Nanobody variants against a heavy metal-binding domain-containing protein from Oscillospiraceae

Target sequence: MLITTTDTLQGVEIKEYIGLVYGISQDVTGGIGKTGNKLMAKTMEPLKEALQAAGEEVGADAIIGLRVDFEKGFARGTGTAVKLK

Starting nanobody and first template, numbered sequentially along the chain: QVQLQESGGGLVQAGGSLKLSCTASGLTPGLVVLGWFRQIARKKREFVASIDRFLGTINYLDSVKGRFIISRDDAKNTLYLQMNSLKPEDTAVYYCAASNGGVDTPEGIRKRYWGQGTQVTVSS

In silico complex, binder last:
């Protein structure tokens, strides 16, 4: 499933805005993320899996508008589940 | 890998109380939606109660509102269901469920991890 930070998808029309999806993963970077690209990937992969599973639950084709923040050892993500034409 | 284990089921007379527990192990700090479902014999599994740590909401099946109380203890990684004023129609296998992701839609929330279930039997 495509997960993107953009609010639109190039060359594809959105059929339906399903709703909010969200997820949490452990932040294994120690909160500093900028110096550890491999550690950031290890944090982001489970977060994307959580978002993807939530999107699949509601029949989404993509998740748009991904936003991520970090708090108290967690990475938290939000996005909009959509159906595509 | 998350594992969930229920306990506290049993036989109780109508009007009585039980408290179910669900202990989680594995990547439990990342669990965001925690809940209870039940399987009444010969029926589909139905939602009973949930806590959403991301949205900050608690939801109940209408027929259990005011009788059942969901709660959690983060230090023990344990989810609880206090069941009061039990009725014979509450007889079911009760499942603990959890997800590290969720949705805000009327179709509800899929749970990714499930316990084995604990039997609750309410006699008249």
């Amino acid at each position: 499933m495509l997960i993107t930070t953009t609010d639109t998808l190039q060359g594809v029309e959105i059929k339906e805005y399903i709703g909010l999806v969200y997820g949490i993963s452990q932040d294994v970077t120690g909160g500093i993320g900028k110096t550890g690209n491999k550690l950031m990937a290890k944090t982001m992969e489970p977060l994307k899996e959580a978002l993807q599973a939530a999107g699949e639950e509601v029949g989404a084709d993509a998740i748009i508008g991904l936003r991520v923040d970090f708090e108290k050892g967690f990475a938290r993500g939000t996005g909009t589940a959509v159906k595509l034409k | 890998q998350v594992q969930l284990q229920e306990s506290g089921g049993g036989l109780v007379q109508a009007g009585g109380s039980l408290k179910l527990s669900c202990t989680a192990s594995g990547l439990t700090p990342g669990l965001v939606v925690l809940g209870w479902f039940r399987q009444i014999a010969r029926k589909k599994r139905e939602f009973v109660a949930s806590i959403d740590r991301f949205l900050g909401t608690i939801n109940y099946l209408d027929s259990v509102k005011g009788r059942f109380i969901i709660s959690r203890d983060d230090a023990k990684n344990t989810l609880y269901l206090q069941m009061n004023s039990l009725k014979p129609e509450d007889t079911a296998v009760y499942y603990c469920a959890a997800s590290n992701g969720g949705v805000d839609t009327p179709e509800g929330i899929r749970k990714r991890y499930w316990g084995q279930g604990t039997q609750v039997t309410v006699s008249s």

All structures and binding outcomes here are computed predictions, not measurements.

Trial 1. P29F changes a CDR1 proline that only grazes the target's Q26. Predicted binding is unchanged, and the template stays. F29 rests against target S25 and binder F54 reaches target G77, with no evident benefit.

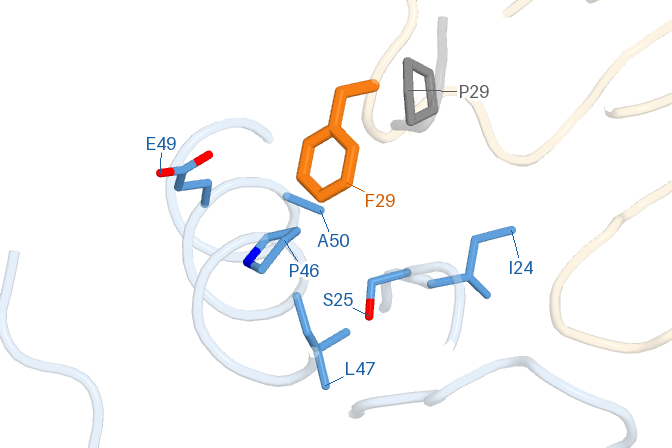
P29F near target I24 and S25, with the old binder overlaid on the new pose (old side chain gray, new orange, target blue). Only one of the repeated predictions is pictured each time, with dashes for its possible hydrogen bonds; the discussion ignores those that don't recur across predictions.

Trial 2. G30L and V32I in CDR1 accompany V103T in CDR3. G30 skims target I24, V32 contacts target Y22 and I24, and V103 meets the target's helix at A54 and V58. The modelled interaction gets stronger, making this the template. L30 covers target I24, S25 and F74, while I32 and T103 retain their predecessors' partners. T103's backbone hydrogen-bonds to target Y22, and binder N100 bonds to the target's I24 backbone. Added hydrophobic burial may help, but no change is isolated.

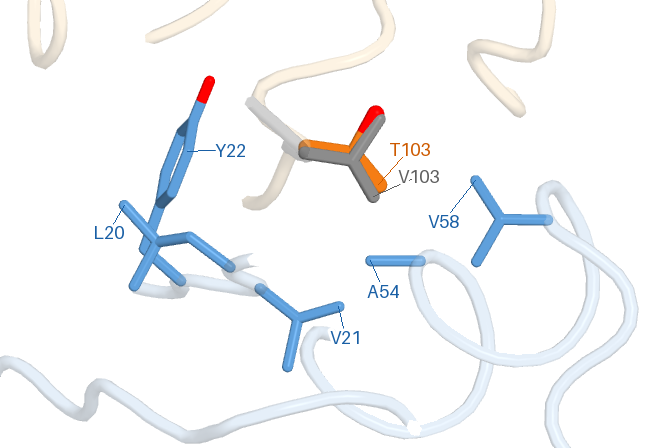
V103T with target Y22, A54 and V58.

Trial 3. G101S replaces a CDR3 glycine lying loosely by target Y22, G23 and A50. Predicted affinity is higher, and the variant becomes the template. S101 sits against target A50 and hydrogen-bonds to its backbone, probably anchoring the loop to the helix.

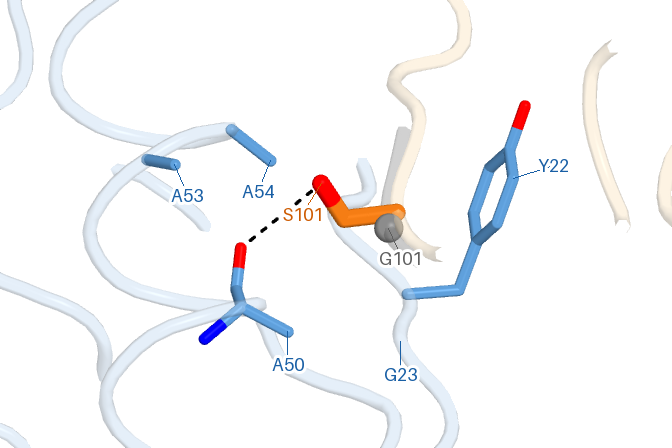
G101S with target Y22, G23 and A50.

Trial 4. L27Q, I32Y and F54I are combined. L27 brushes target Q26, I32 contacts target Y22 and I24, and F54 in CDR2 lies against target Y22 and T78. Predicted binding is greatly reduced, so the set is dropped. No reliable complex emerges; crowding by Y32 and loss of the F54 ring are both possible causes.

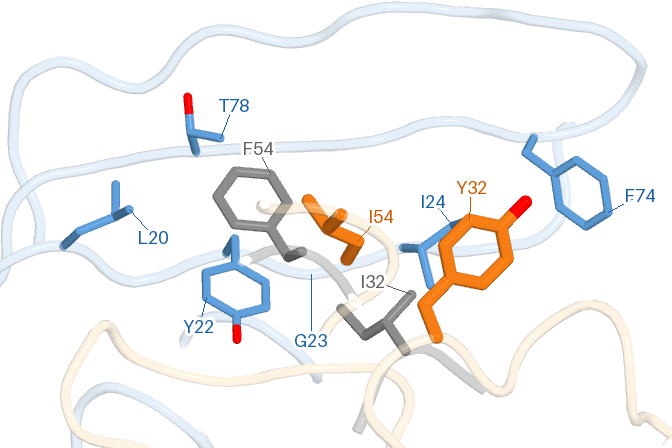
F54I and I32Y with target Y22, I24 and T78.

Trial 5. G102R alters a CDR3 glycine whose backbone hydrogen-bonds to that of target Y22. The change is predicted to be very harmful and is discarded. The model cannot place the binder with confidence, suggesting that this close approach to the target's strand leaves no room for arginine.

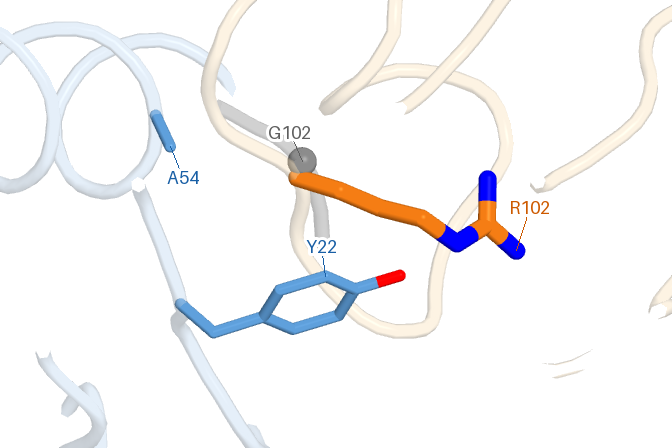
G102R with target Y22 and A54.

Trial 6. D52Y replaces a CDR2 aspartate that touches and hydrogen-bonds to target Y22, while I109R replaces a CDR3 residue whose backbone bonds to target E57. In prediction, the pair scores far below the template, which stands. The binding mode is unresolved. Losing the aspartate's bond could matter, though I109R may contribute.

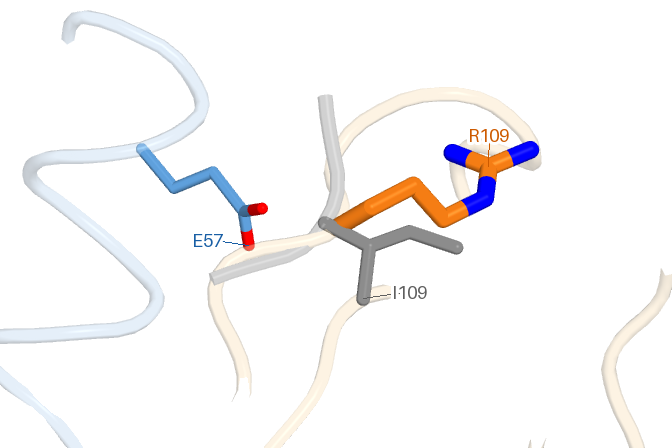
I109R with target E57.

Trial 7. V33I enlarges a CDR1 residue with no consistent target contact. Predicted affinity holds level, and V33 stays. I33 only just reaches target Y22, apparently too lightly to matter.

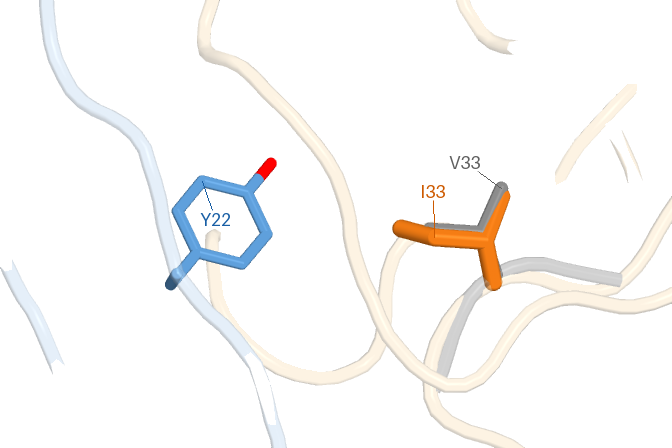
V33I with target Y22.

Trial 8. I32L, S101V and D104S are tested together. I32 contacts target Y22 and I24, while S101 and CDR3's D104 bond to the target backbone at A50 and L20, respectively. The set is predicted to be harmless, but does not displace the template. L32 adds target G23, and S104 preserves the L20 bonds. V101 trades its hydrogen bond for nonpolar contact with target G23, A50 and A54, while binder T103 loses target A54. Gains and losses may cancel.

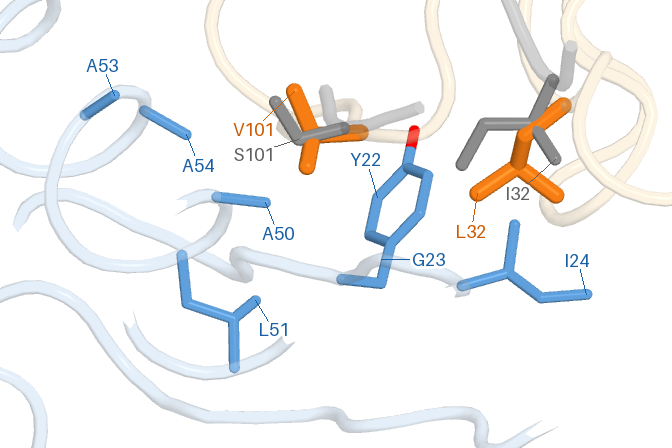
S101V and I32L with target Y22, G23, I24, A50 and A54.

Trial 9. F54W enlarges the ring that meets target Y22 and T78. The modelled interaction is about as strong as before, so F54 remains. W54 keeps the same partners, suggesting that either aromatic residue serves this patch.

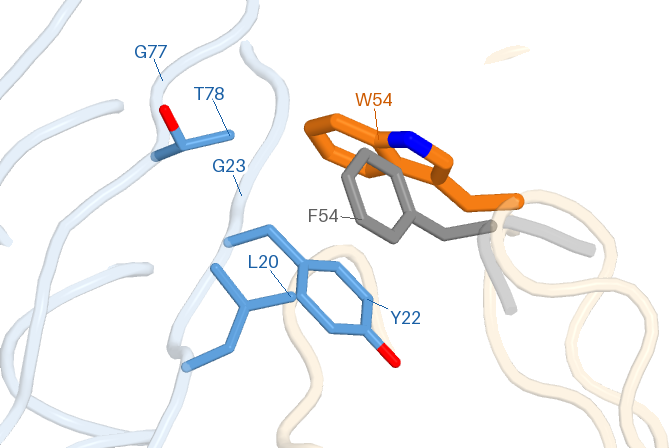
F54W with target Y22 and T78.

Trial 10. D104Q and R110N both alter CDR3. D104 hydrogen-bonds to the target's L20 backbone; R110 forms a salt bridge with target E56 and a backbone hydrogen bond to E57. Predicted binding is improved, and both changes enter the template. Q104 still bonds to L20, though no longer backbone to backbone, and N110 hardly reaches E57. These reduced contacts do not explain the gain.

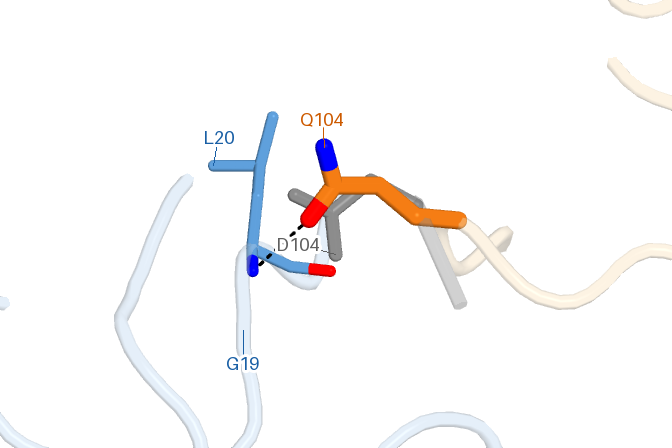
D104Q with target G19 and L20.

Trial 11. L30Y, I32S and S101P alter the residues contacting target I24, S25 and F74, target Y22 and I24, and target A50, respectively. Predicted affinity is much lower, and the template is retained. No dependable pose results. Serine offers less hydrophobic surface and proline restricts the loop, but neither can be singled out.

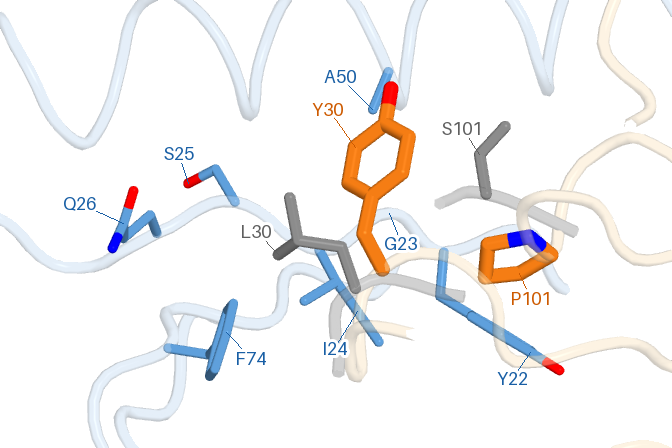
L30Y and S101P with target I24, S25, A50 and F74.

Trial 12. L30M, I32L and L55H are combined. L30 covers target I24, S25 and F74, I32 meets target Y22 and I24, and CDR2's L55 leans on Y22. The modelled interaction gets much weaker, so none is kept. M30 retains only F74, H55 stays against Y22, and binder Q104 loses its bond to target L20. Since L32 was tolerated in trial 8, M30 and the more polar H55 are the likelier causes.

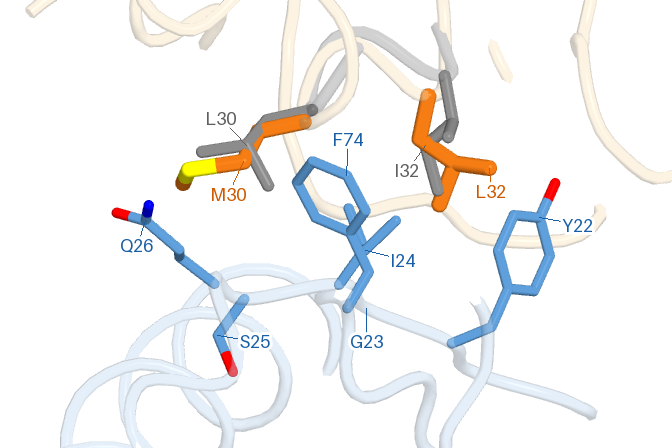
L30M and I32L with target Y22, I24, S25 and F74.

Trial 13. S101G and Q104S replace residues bonded to the target backbone at A50 and L20. The variant scores below the template in prediction and is set aside. Both bonds disappear, leaving only glancing contacts. This fits the benefit of S101 in trial 3, although S104, which held its bonds in trial 8, may share responsibility.

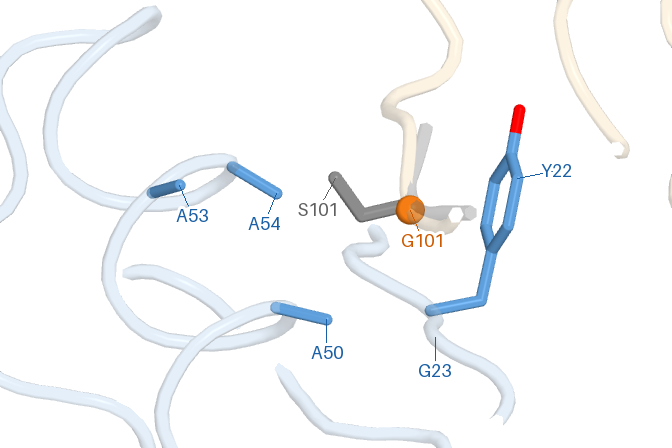
S101G with target Y22, G23 and A50.

Trial 14. D52R, N100V and Q104S change residues that hydrogen-bond to target Y22, I24 and L20, respectively. Predicted binding is sharply reduced, and the template stands. The binder's placement is uncertain. Valine cannot form side-chain hydrogen bonds and arginine reverses the charge at 52, so several anchors may be disturbed together.

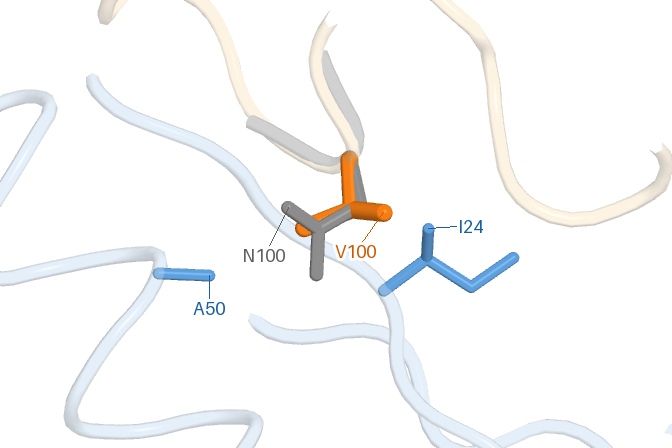
N100V with target I24 and A50.

Trial 15. V33I is applied to the current template, where V33 still lacks a stable target contact. Predicted binding is unchanged, and the change is not adopted. I33 again only grazes target Y22, so the position appears peripheral.

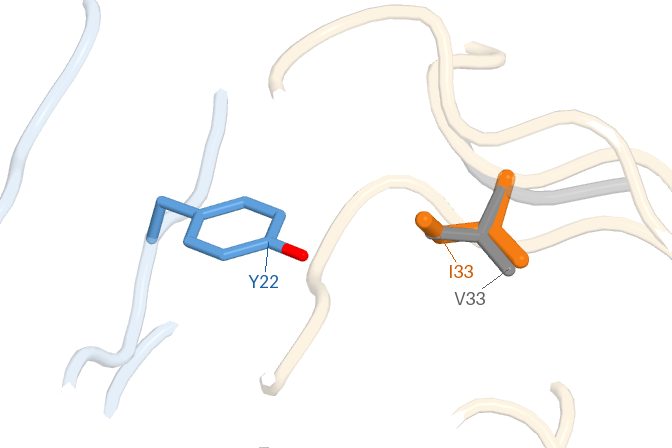
V33I with target Y22.

Trial 16. L30R and L55I replace the leucines against target I24, S25 and F74 and against target Y22. The pair is predicted to be harmful and is not carried forward. R30 loses S25, while I55 keeps Y22. Binder P29 also loses target F74, and binder G108 its bond to target E57. A charge may suit the I24 and F74 patch poorly, though I55 is not cleared.

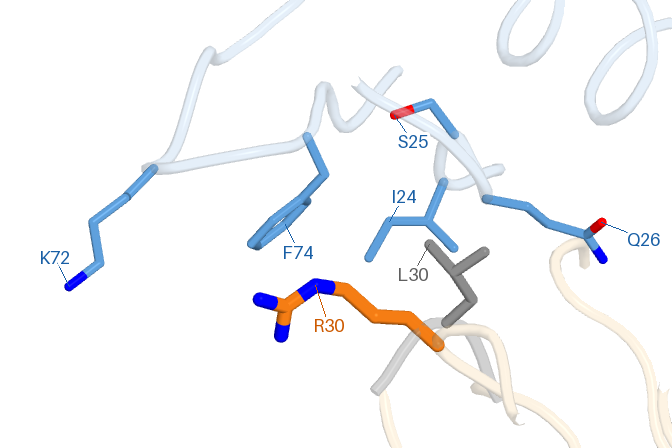
L30R with target I24, S25 and F74.

Trial 17. F54R substitutes a charged side chain for the ring against target Y22 and T78. Predicted affinity is far lower, so F54 stays. R54 holds Y22 but loses T78, and binder G108 no longer bonds to target E57. Given that tryptophan is tolerated, the site seems to prefer a broad, uncharged ring.

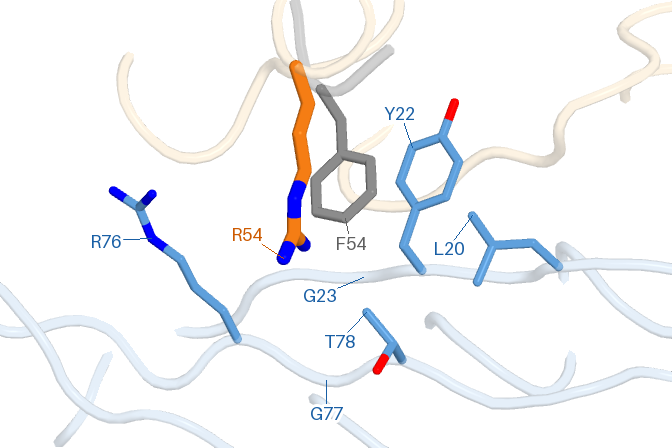
F54R with target Y22, R76 and T78.

The best design is the template from trial 10, carrying G30L, V32I, G101S, V103T, D104Q and R110N. Its predicted binding is far stronger than the starting nanobody's, with moderate confidence in the modelled interface.

Final sequence: QVQLQESGGGLVQAGGSLKLSCTASGLTPLLIVLGWFRQIARKKREFVASIDRFLGTINYLDSVKGRFIISRDDAKNTLYLQMNSLKPEDTAVYYCAASNSGTQTPEGINKRYWGQGTQVTVSS

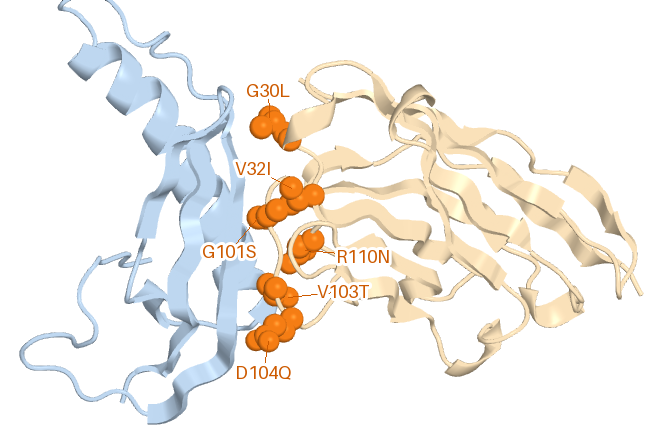
The final complex, with the target pale blue, the binder pale orange and side chains that differ from the start as orange spheres.

The predictions favor a binder that hydrogen-bonds along the target's strand from L20 to I24 and covers its exposed hydrophobic residues. In CDR3, that means N100 at target I24, glycine at 102 against target Y22, and Q104 at target L20. Binder S101 and T103 meet the helix at A50, A54 and V58, while G108 and K111 hold target E57, the lysine through a salt bridge. The salt bridge from binder R110 appears dispensable.

In CDR1 and CDR2, the predictions favor leucine at 30 over target I24 and F74, an aliphatic residue at 32, and an aromatic ring at 54, with D52 and L55 also engaging target Y22. The clearest changes to avoid are arginine at binder positions 54 and 102. Replacing L30, D52 or N100, or placing a polar residue at 32, also looks unfavorable, although that evidence comes only from combined changes.